# Side-chain swaps in a minibinder against an N-acetyltransferase domain-containing protein

The target is an N-acetyltransferase domain-containing protein.

Target sequence: MKKELTWKVSRFEELTIKELYGILYLRCKVFVLEQNCPYLDTDYKDQKALHLHGYVGDELVAYSRIFKGGDYFDQASIGRVIVAEEHRKYGYGHDLISRAINVIETVLNEKTIVISAQAYLQKFYEAHSFVTTSETYLEDGIPHISMKKE

Starting binder sequence: MSEEKEKKMLKHVRGLVGFNVSEFIEDLRNAKNEDEFWDAIAEFGFSLKSKESQKHFSGLIELLESSESEDEFIEDLARVNKIVLEEEAKKQ

This is the structural model for those sequences.
Amino acid sequence: MKKELTWKVSRFEELTIKELYGILYLRCKVFVLEQNCPYLDTDYKDQKALHLHGYVGDELVAYSRIFKGGDYFDQASIGRVIVAEEHRKYGYGHDLISRAINVIETVLNEKTIVISAQAYLQKFYEAHSFVTTSETYLEDGIPHISMKKE
Amino acid sequence: MSEEKEKKMLKHVRGLVGFNVSEFIEDLRNAKNEDEFWDAIAEFGFSLKSKESQKHFSGLIELLESSESEDEFIEDLARVNKIVLEEEAKKQ
């Protein structure tokens, strides 16, 4: 049964220590537990981002970081899209992206959004009015496409 | 399915051991339309964090392009997953 998420949007300095640790844990737990792969998740861009985080009770279930235009791409952007494995199949990915778009429009006052998406996510993002703007390219060996929403 | 495609699919499914591929297959089977089919793919993908699991999943989905249909892909994936699960059971 789908539970409604409690959403928070936080600037970096507004995150509590517990919230920041939980976000970093979610972003990294699968990486550390599954494989010994050298990948540095923290990139010193978190300080510029808005952090969109969604909860069931106290459990962090969905997360993304949002950049205003100029901080990552020239346009506003969305990255680090995560839904906890234990909570997949409830459409939380769609809820997360809808909420992120709303944050960009209402908090950042921007309309144009650019993302770099793994190629297989094309149909998912098209449901949110993104259109592909590039040919497929490799990022860390994984096919990606650039997409834009206006 | 060709022997080369099956070998690639086996490699990718082996790389996803530790994730619930059986449930993913069932989600694909239960999809009522293209939107639900690609939603199942996206939602499984959003739960993967390691570069290695992401590479295997991306490679697995690329094999869909050479499938004659979504149903053929699902059937082939289910058969390959059964092989991998049997391999894992023998490691006990």

Every structure and effect on binding below is a computed prediction, presumably a reasonable guess, and none has been measured.

## Round 1: Ala42→Asp

Under Ala42→Asp, the predicted affinity of the binder moves downward. Ala42, in the binder's third helix, rests against target Phe124, and with aspartate there the complex cannot be placed reliably. A likely reason is that a carboxylate gives up water to sit beside an aromatic ring and gets little in return. The starting design remains the parent sequence.

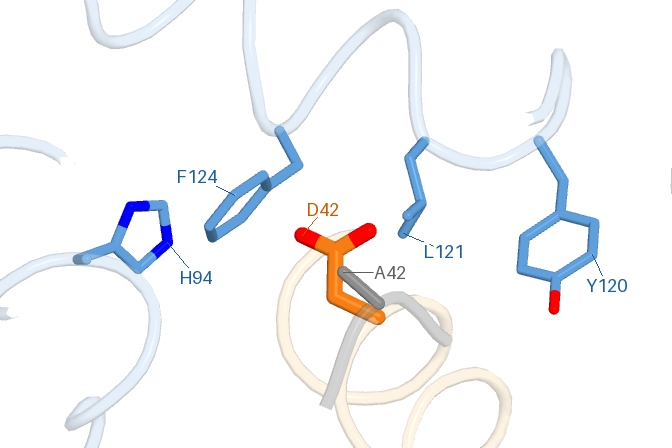
Binder Ala42→Asp with target His94, Tyr120, Leu121 and Phe124, showing the old side chain in gray, the new one in orange and target residues in blue. Dashes in these pictures mark polar contacts in a single prediction; the discussion ignores those that don't recur across predictions.

## Round 2: Lys51→Ala

Lys51→Ala, when placed in the parent sequence, unfavorably shifts predicted binding. In the binder's fourth helix, Lys51 lies against target Tyr39 and forms a salt bridge with target Asp140. The alanine variant has no dependable binding mode, plausibly because a methyl group supplies neither the reach nor the charge. Lysine stays.

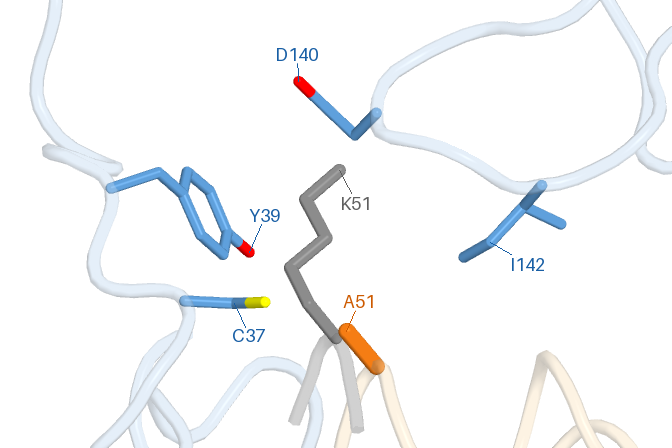
Binder Lys51→Ala with target Cys37, Tyr39, Asp140 and Ile142.

## Round 3: Ser47→Thr

With Ser47→Thr, the binder is predicted to bind the target more avidly. Ser47, in the third helix, touches target Glu85. Threonine keeps that contact and also reaches target Arg88, so its extra methyl group may add packing without sacrificing the hydroxyl. The swap enters the parent sequence.

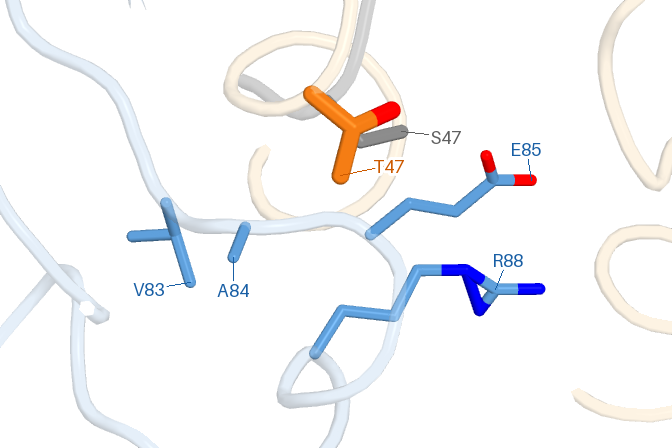
Binder Ser47→Thr with target Val83, Ala84, Glu85 and Arg88.

## Round 4: Glu23→Arg

Under Glu23→Arg, computed affinity falls. Glu23, in the binder's second helix, forms salt bridges with target Arg88 and Lys89. Arginine instead pairs with target Glu85 and hydrogen-bonds to its backbone. The binder shifts, and its Asp27 loses a salt bridge to target Arg88. In this background, the new contacts apparently fail to repay the losses, and the swap is dropped.

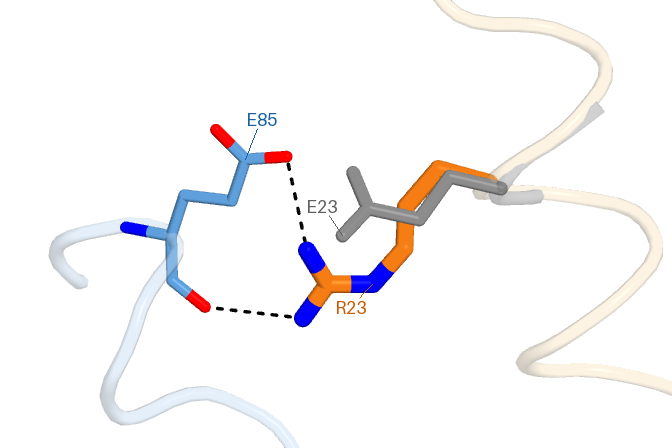
Binder Glu23→Arg with target Glu85, the old binder overlaid on the new pose.

## Round 5: Glu43→Arg

Placing Glu43→Arg in the parent sequence shifts modelled binding sharply for the worse. From the third helix, Glu43 hydrogen-bonds to the backbone of target Lys89 and Gly91. Arginine yields no trustworthy arrangement of the complex. Glutamate probably accepts hydrogen bonds from backbone amides, a role that arginine, a donor, cannot fill. Glu43 is kept.

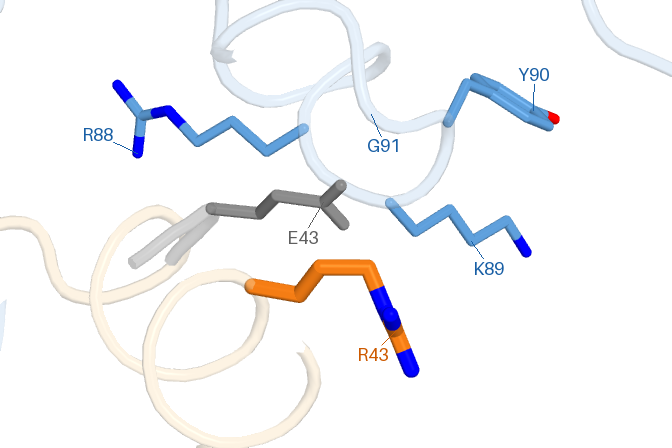
Binder Glu43→Arg with target Arg88, Lys89, Tyr90 and Gly91.

## Round 6: Asp39→Asn

With Asp39→Asn, the binder is expected to bind far less avidly. Asp39, in the third helix, touches target His94 and hydrogen-bonds to it. Asparagine is similar in size and can also form hydrogen bonds, yet the binder's placement becomes uncertain. The contacts do not explain so large a loss. The parent sequence stands.

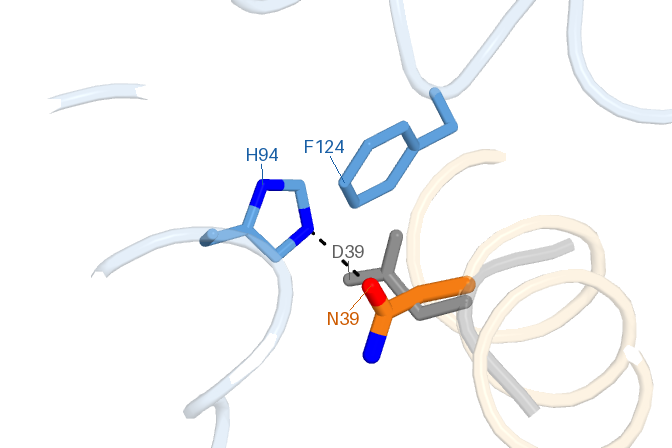
Binder Asp39→Asn with target His94 and Phe124.

## Round 7: Glu43→Asp + Gly45→Arg

Under Glu43→Asp + Gly45→Arg, predicted affinity drops steeply. Both sites are in the third helix. Asp43 touches target Arg88 but lacks glutamate's hydrogen bonds to the backbone of target Lys89 and Gly91. Gly45 only grazes target Tyr120, whereas Arg45 hydrogen-bonds to target Gln118 and Tyr120.

The shorter acid may fall short of the loop, or the arginine may crowd the helix, but the effects cannot be separated. Neither swap is kept.

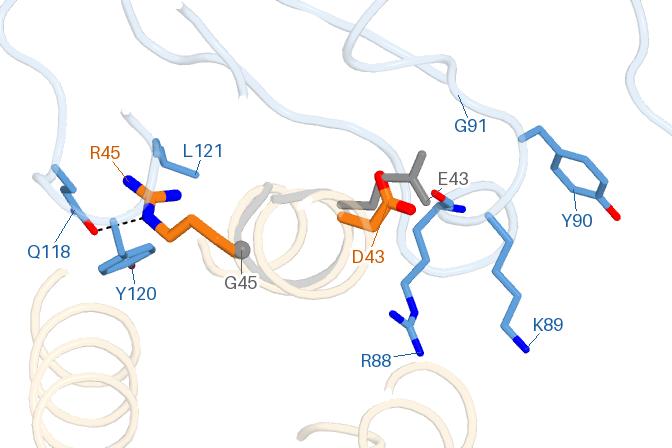
Binder Glu43→Asp + Gly45→Arg with target Arg88 through Gly91, Gln118, Tyr120 and Leu121.

## Round 8: Glu23→Ser + Lys49→Pro

Glu23→Ser + Lys49→Pro, when placed in the parent sequence, leaves predicted binding about where it was. Ser23 replaces the salt bridges to target Arg88 and Lys89 with hydrogen bonds. In a binder loop, Lys49 touches target Leu26, Arg27, Lys29 and Ile82, while proline touches target Cys28 and Lys29 without the like-charge pairing. A loss at one site might offset relief at the other. The parent sequence is unchanged.

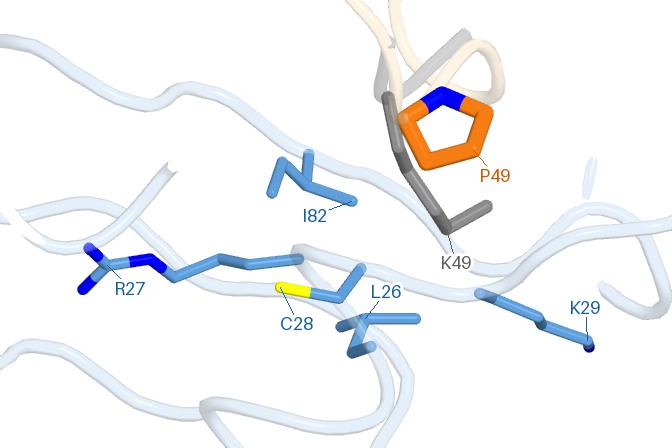
Binder Lys49→Pro with target Leu26, Arg27, Cys28, Lys29 and Ile82.

## Round 9: Trp38→Phe + Thr47→Arg

With Trp38→Phe + Thr47→Arg, the modelled binder may well hold the target less avidly. In the third helix, Phe38 keeps tryptophan's contact with target Lys123. Arg47 trades threonine's packing for a salt bridge to target Glu85, but brings positive charge close to target Arg88. That repulsion or the smaller ring could be responsible, and both swaps are discarded.

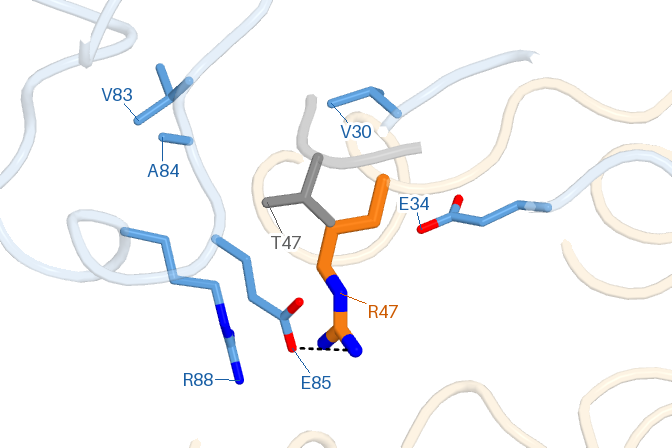
Binder Thr47→Arg with target Val30, Glu34, Val83, Ala84, Glu85 and Arg88.

## Round 10: Glu23→Asn + Ser50→Thr

Under Glu23→Asn + Ser50→Thr, computed affinity moves downward. Asn23 gives up glutamate's salt bridges and only brushes target Lys89, while binder loop position 50 moves from target Tyr39 to Cys37. The binder repositions, and its Asp27 no longer pairs with target Arg88. Weaker attachment to that target loop may contribute, though neither swap is tested alone. Neither is carried forward.

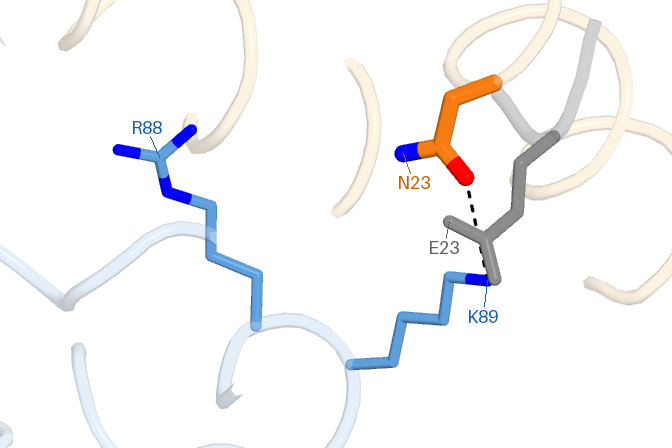
Binder Glu23→Asn with target Arg88 and Lys89.

## Round 11: Lys49→Ala

Lys49→Ala, introduced into the parent sequence, favorably shifts predicted binding. The loop lysine contacts target Leu26, Arg27 and Ile82, but also sits against the like-charged target Lys29. Alanine touches only target Arg27. Removing a positive charge from this basic patch seems to be worth more than the lost packing. Ala49 joins Thr47 in the parent sequence.

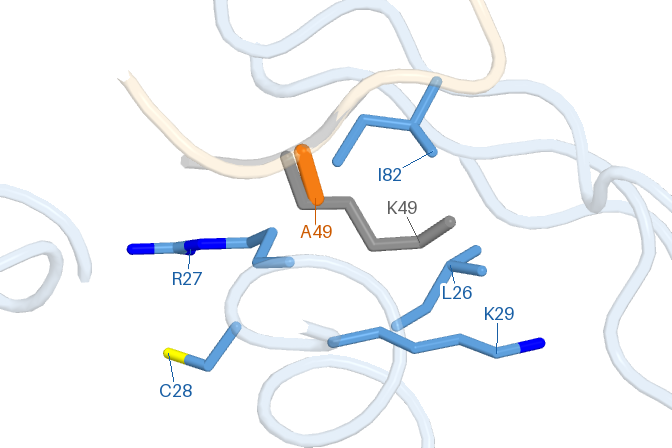
Binder Lys49→Ala with target Leu26, Arg27, Cys28, Lys29 and Ile82.

## Round 12: Phe46→Asp

With Phe46→Asp, the binder is predicted to bind much less avidly. Phe46 projects from the third helix into a pocket of target Val81, Val83, Gly93, Leu121 and Phe124. No credible docking emerges with aspartate, which presumably leaves this hydrophobic space underfilled and puts a charge inside it. Phe46 stays.

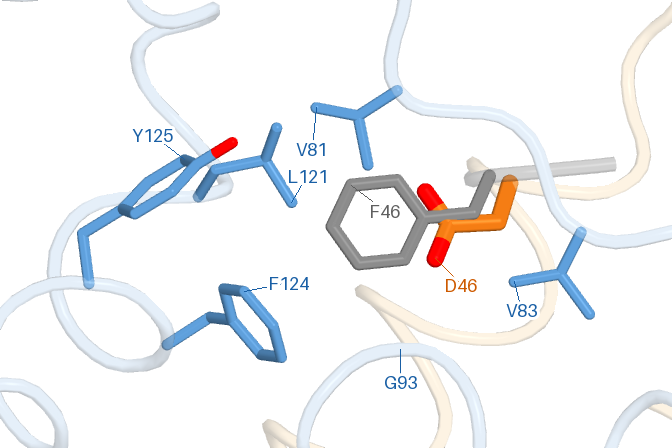
Binder Phe46→Asp, overlaid on the earlier design's pose, with target Val81, Val83, Gly93, Leu121, Phe124 and Tyr125.

## Round 13: Phe24→Glu

Under Phe24→Glu, modelled affinity falls a long way. Phe24, in the second helix, hardly meets target Arg88. Glutamate forms a salt bridge with it, but the binder moves, and its Glu23 and Asp27 lose contacts with that same arginine. The new acid may compete with its neighbors, or the ring may support the binder's own fold. The swap is set aside.

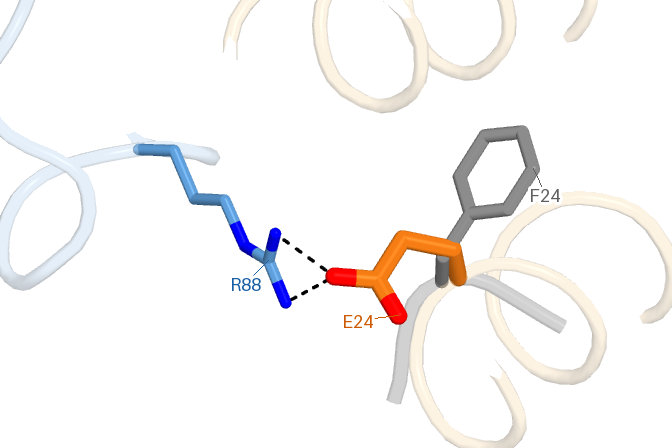
Binder Phe24→Glu with target Arg88.

## Round 14: Asp39→Ser + Ile61→Asp

Asp39→Ser + Ile61→Asp, when placed in the parent sequence, shifts predicted binding very unfavorably. Ser39 preserves the hydrogen bond to target His94, though not the packing. In the fourth helix, Ile61 lightly touches target Tyr120, while Asp61 presses against it. A charge beside that ring could be costly, but this pair alone cannot assign blame. The parent sequence takes neither swap.

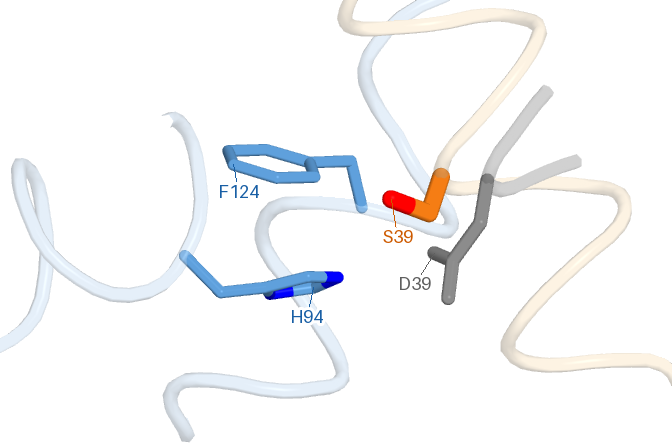
Binder Asp39→Ser with target His94 and Phe124.

## Round 15: Phe46→Leu + Ala49→Tyr

With Phe46→Leu + Ala49→Tyr, less avid binding is expected. Leu46 still meets target Leu121 and Phe124 but loses phenylalanine's contacts with target Val81, Val83 and Gly93. In the binder loop, Tyr49 lies against target Val30 and Ile82 instead of Arg27. Binder Glu43 also loses its hydrogen bond to target Gly91. An underfilled pocket or a bulkier loop could account for the decline, and both swaps are dropped.

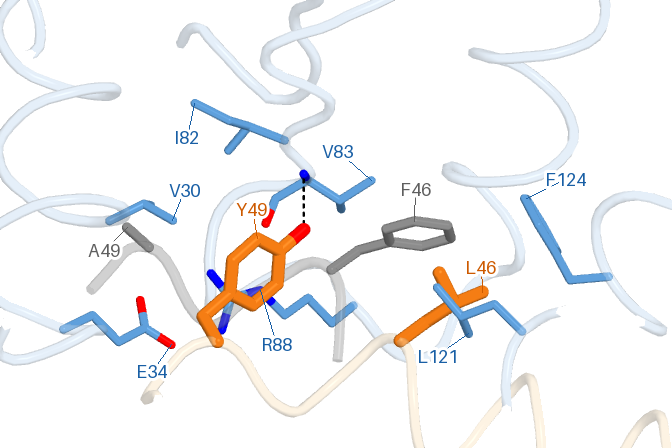
Binder Phe46→Leu + Ala49→Tyr with target Val30, Glu34, Ile82, Val83, Arg88, Leu121 and Phe124.

## Round 16: Glu23→Lys

Under Glu23→Lys, predicted affinity moves sharply downward. Glutamate pairs with target Arg88 and Lys89, whereas the lysine variant has no convincing position on the target. Lysine may be repelled by that basic pair without finding a compensating partner. The parent sequence is retained.

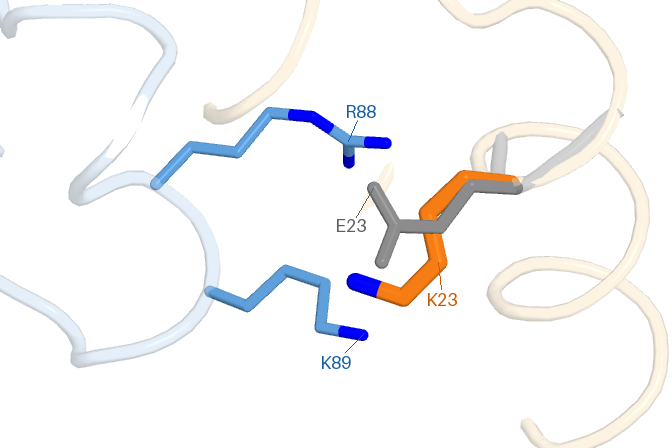
Binder Glu23→Lys, overlaid on the earlier design's pose, with target Arg88 and Lys89.

## Round 17: Glu23→Arg + Asp39→Ser

Glu23→Arg + Asp39→Ser, when placed in the parent sequence, shifts predicted binding very favorably. Arg23 leaves target Arg88 and Lys89 to hydrogen-bond with the backbone of target Glu85. Ser39 touches target His94 without aspartate's hydrogen bond. As the binder resettles, its Asp27 loses its salt bridges, but its Asn20 and Asp35 gain hydrogen bonds to target Glu85 and His94, respectively.

Arg23 fares worse in round 4, before Ala49 is present, and Ser39 fares far worse alongside Asp61 in round 14. Their value therefore seems to depend on context, perhaps because together they allow the new seating. Both are kept.

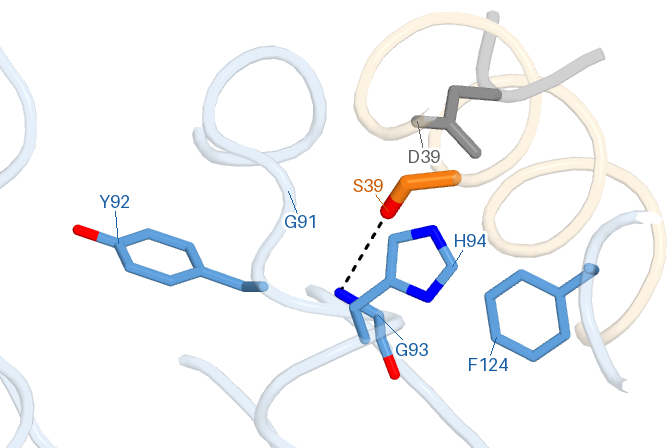
Binder Asp39→Ser with target Gly91, Tyr92, Gly93, His94 and Phe124.

## The resulting design

The best design overall carries Glu23→Arg + Asp39→Ser + Ser47→Thr + Lys49→Ala. Its interface is modelled with confidence, and its predicted binding is far better than that of the start.

Final binder sequence: MSEEKEKKMLKHVRGLVGFNVSRFIEDLRNAKNEDEFWSAIAEFGFTLASKESQKHFSGLIELLESSESEDEFIEDLARVNKIVLEEEAKKQ

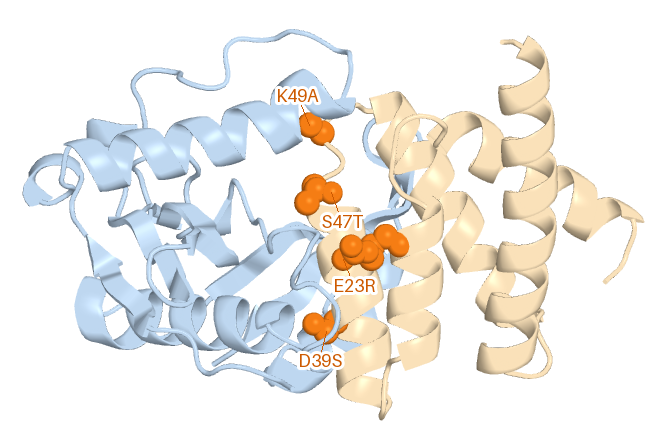
The whole final complex, with the target in pale blue, the binder in pale orange and side chains that differ from the start as orange spheres.

## What this target wants from a binder

The predictions favor a nonpolar center on the binder's third helix. A large aromatic residue at position 46 fills the pocket of target Val81, Ile97, Leu121 and Phe124, with a small alanine at 42 beside it. Binder Trp38 covers target Lys123 and Phe124, while binder Ile41, Phe57 and Ile61 surround target Tyr120, although none of these flanking residues is tested alone.

Around that center, the predictions favor glutamate at binder position 43, which reaches the backbone near target Gly93, and lysine at 51, which pairs with target Asp140. Threonine suits binder position 47, and a small, uncharged side chain suits 49. Arginine at 23 and serine at 39 are favored as a pair in this background.

The predictions argue against aspartate at binder positions 42 and 46, arginine at 43, glutamate at 24, asparagine at 39, lysine at 23 and alanine at 51. They also caution against judging a swap by a new salt bridge, since several variants gain one and still lose predicted affinity.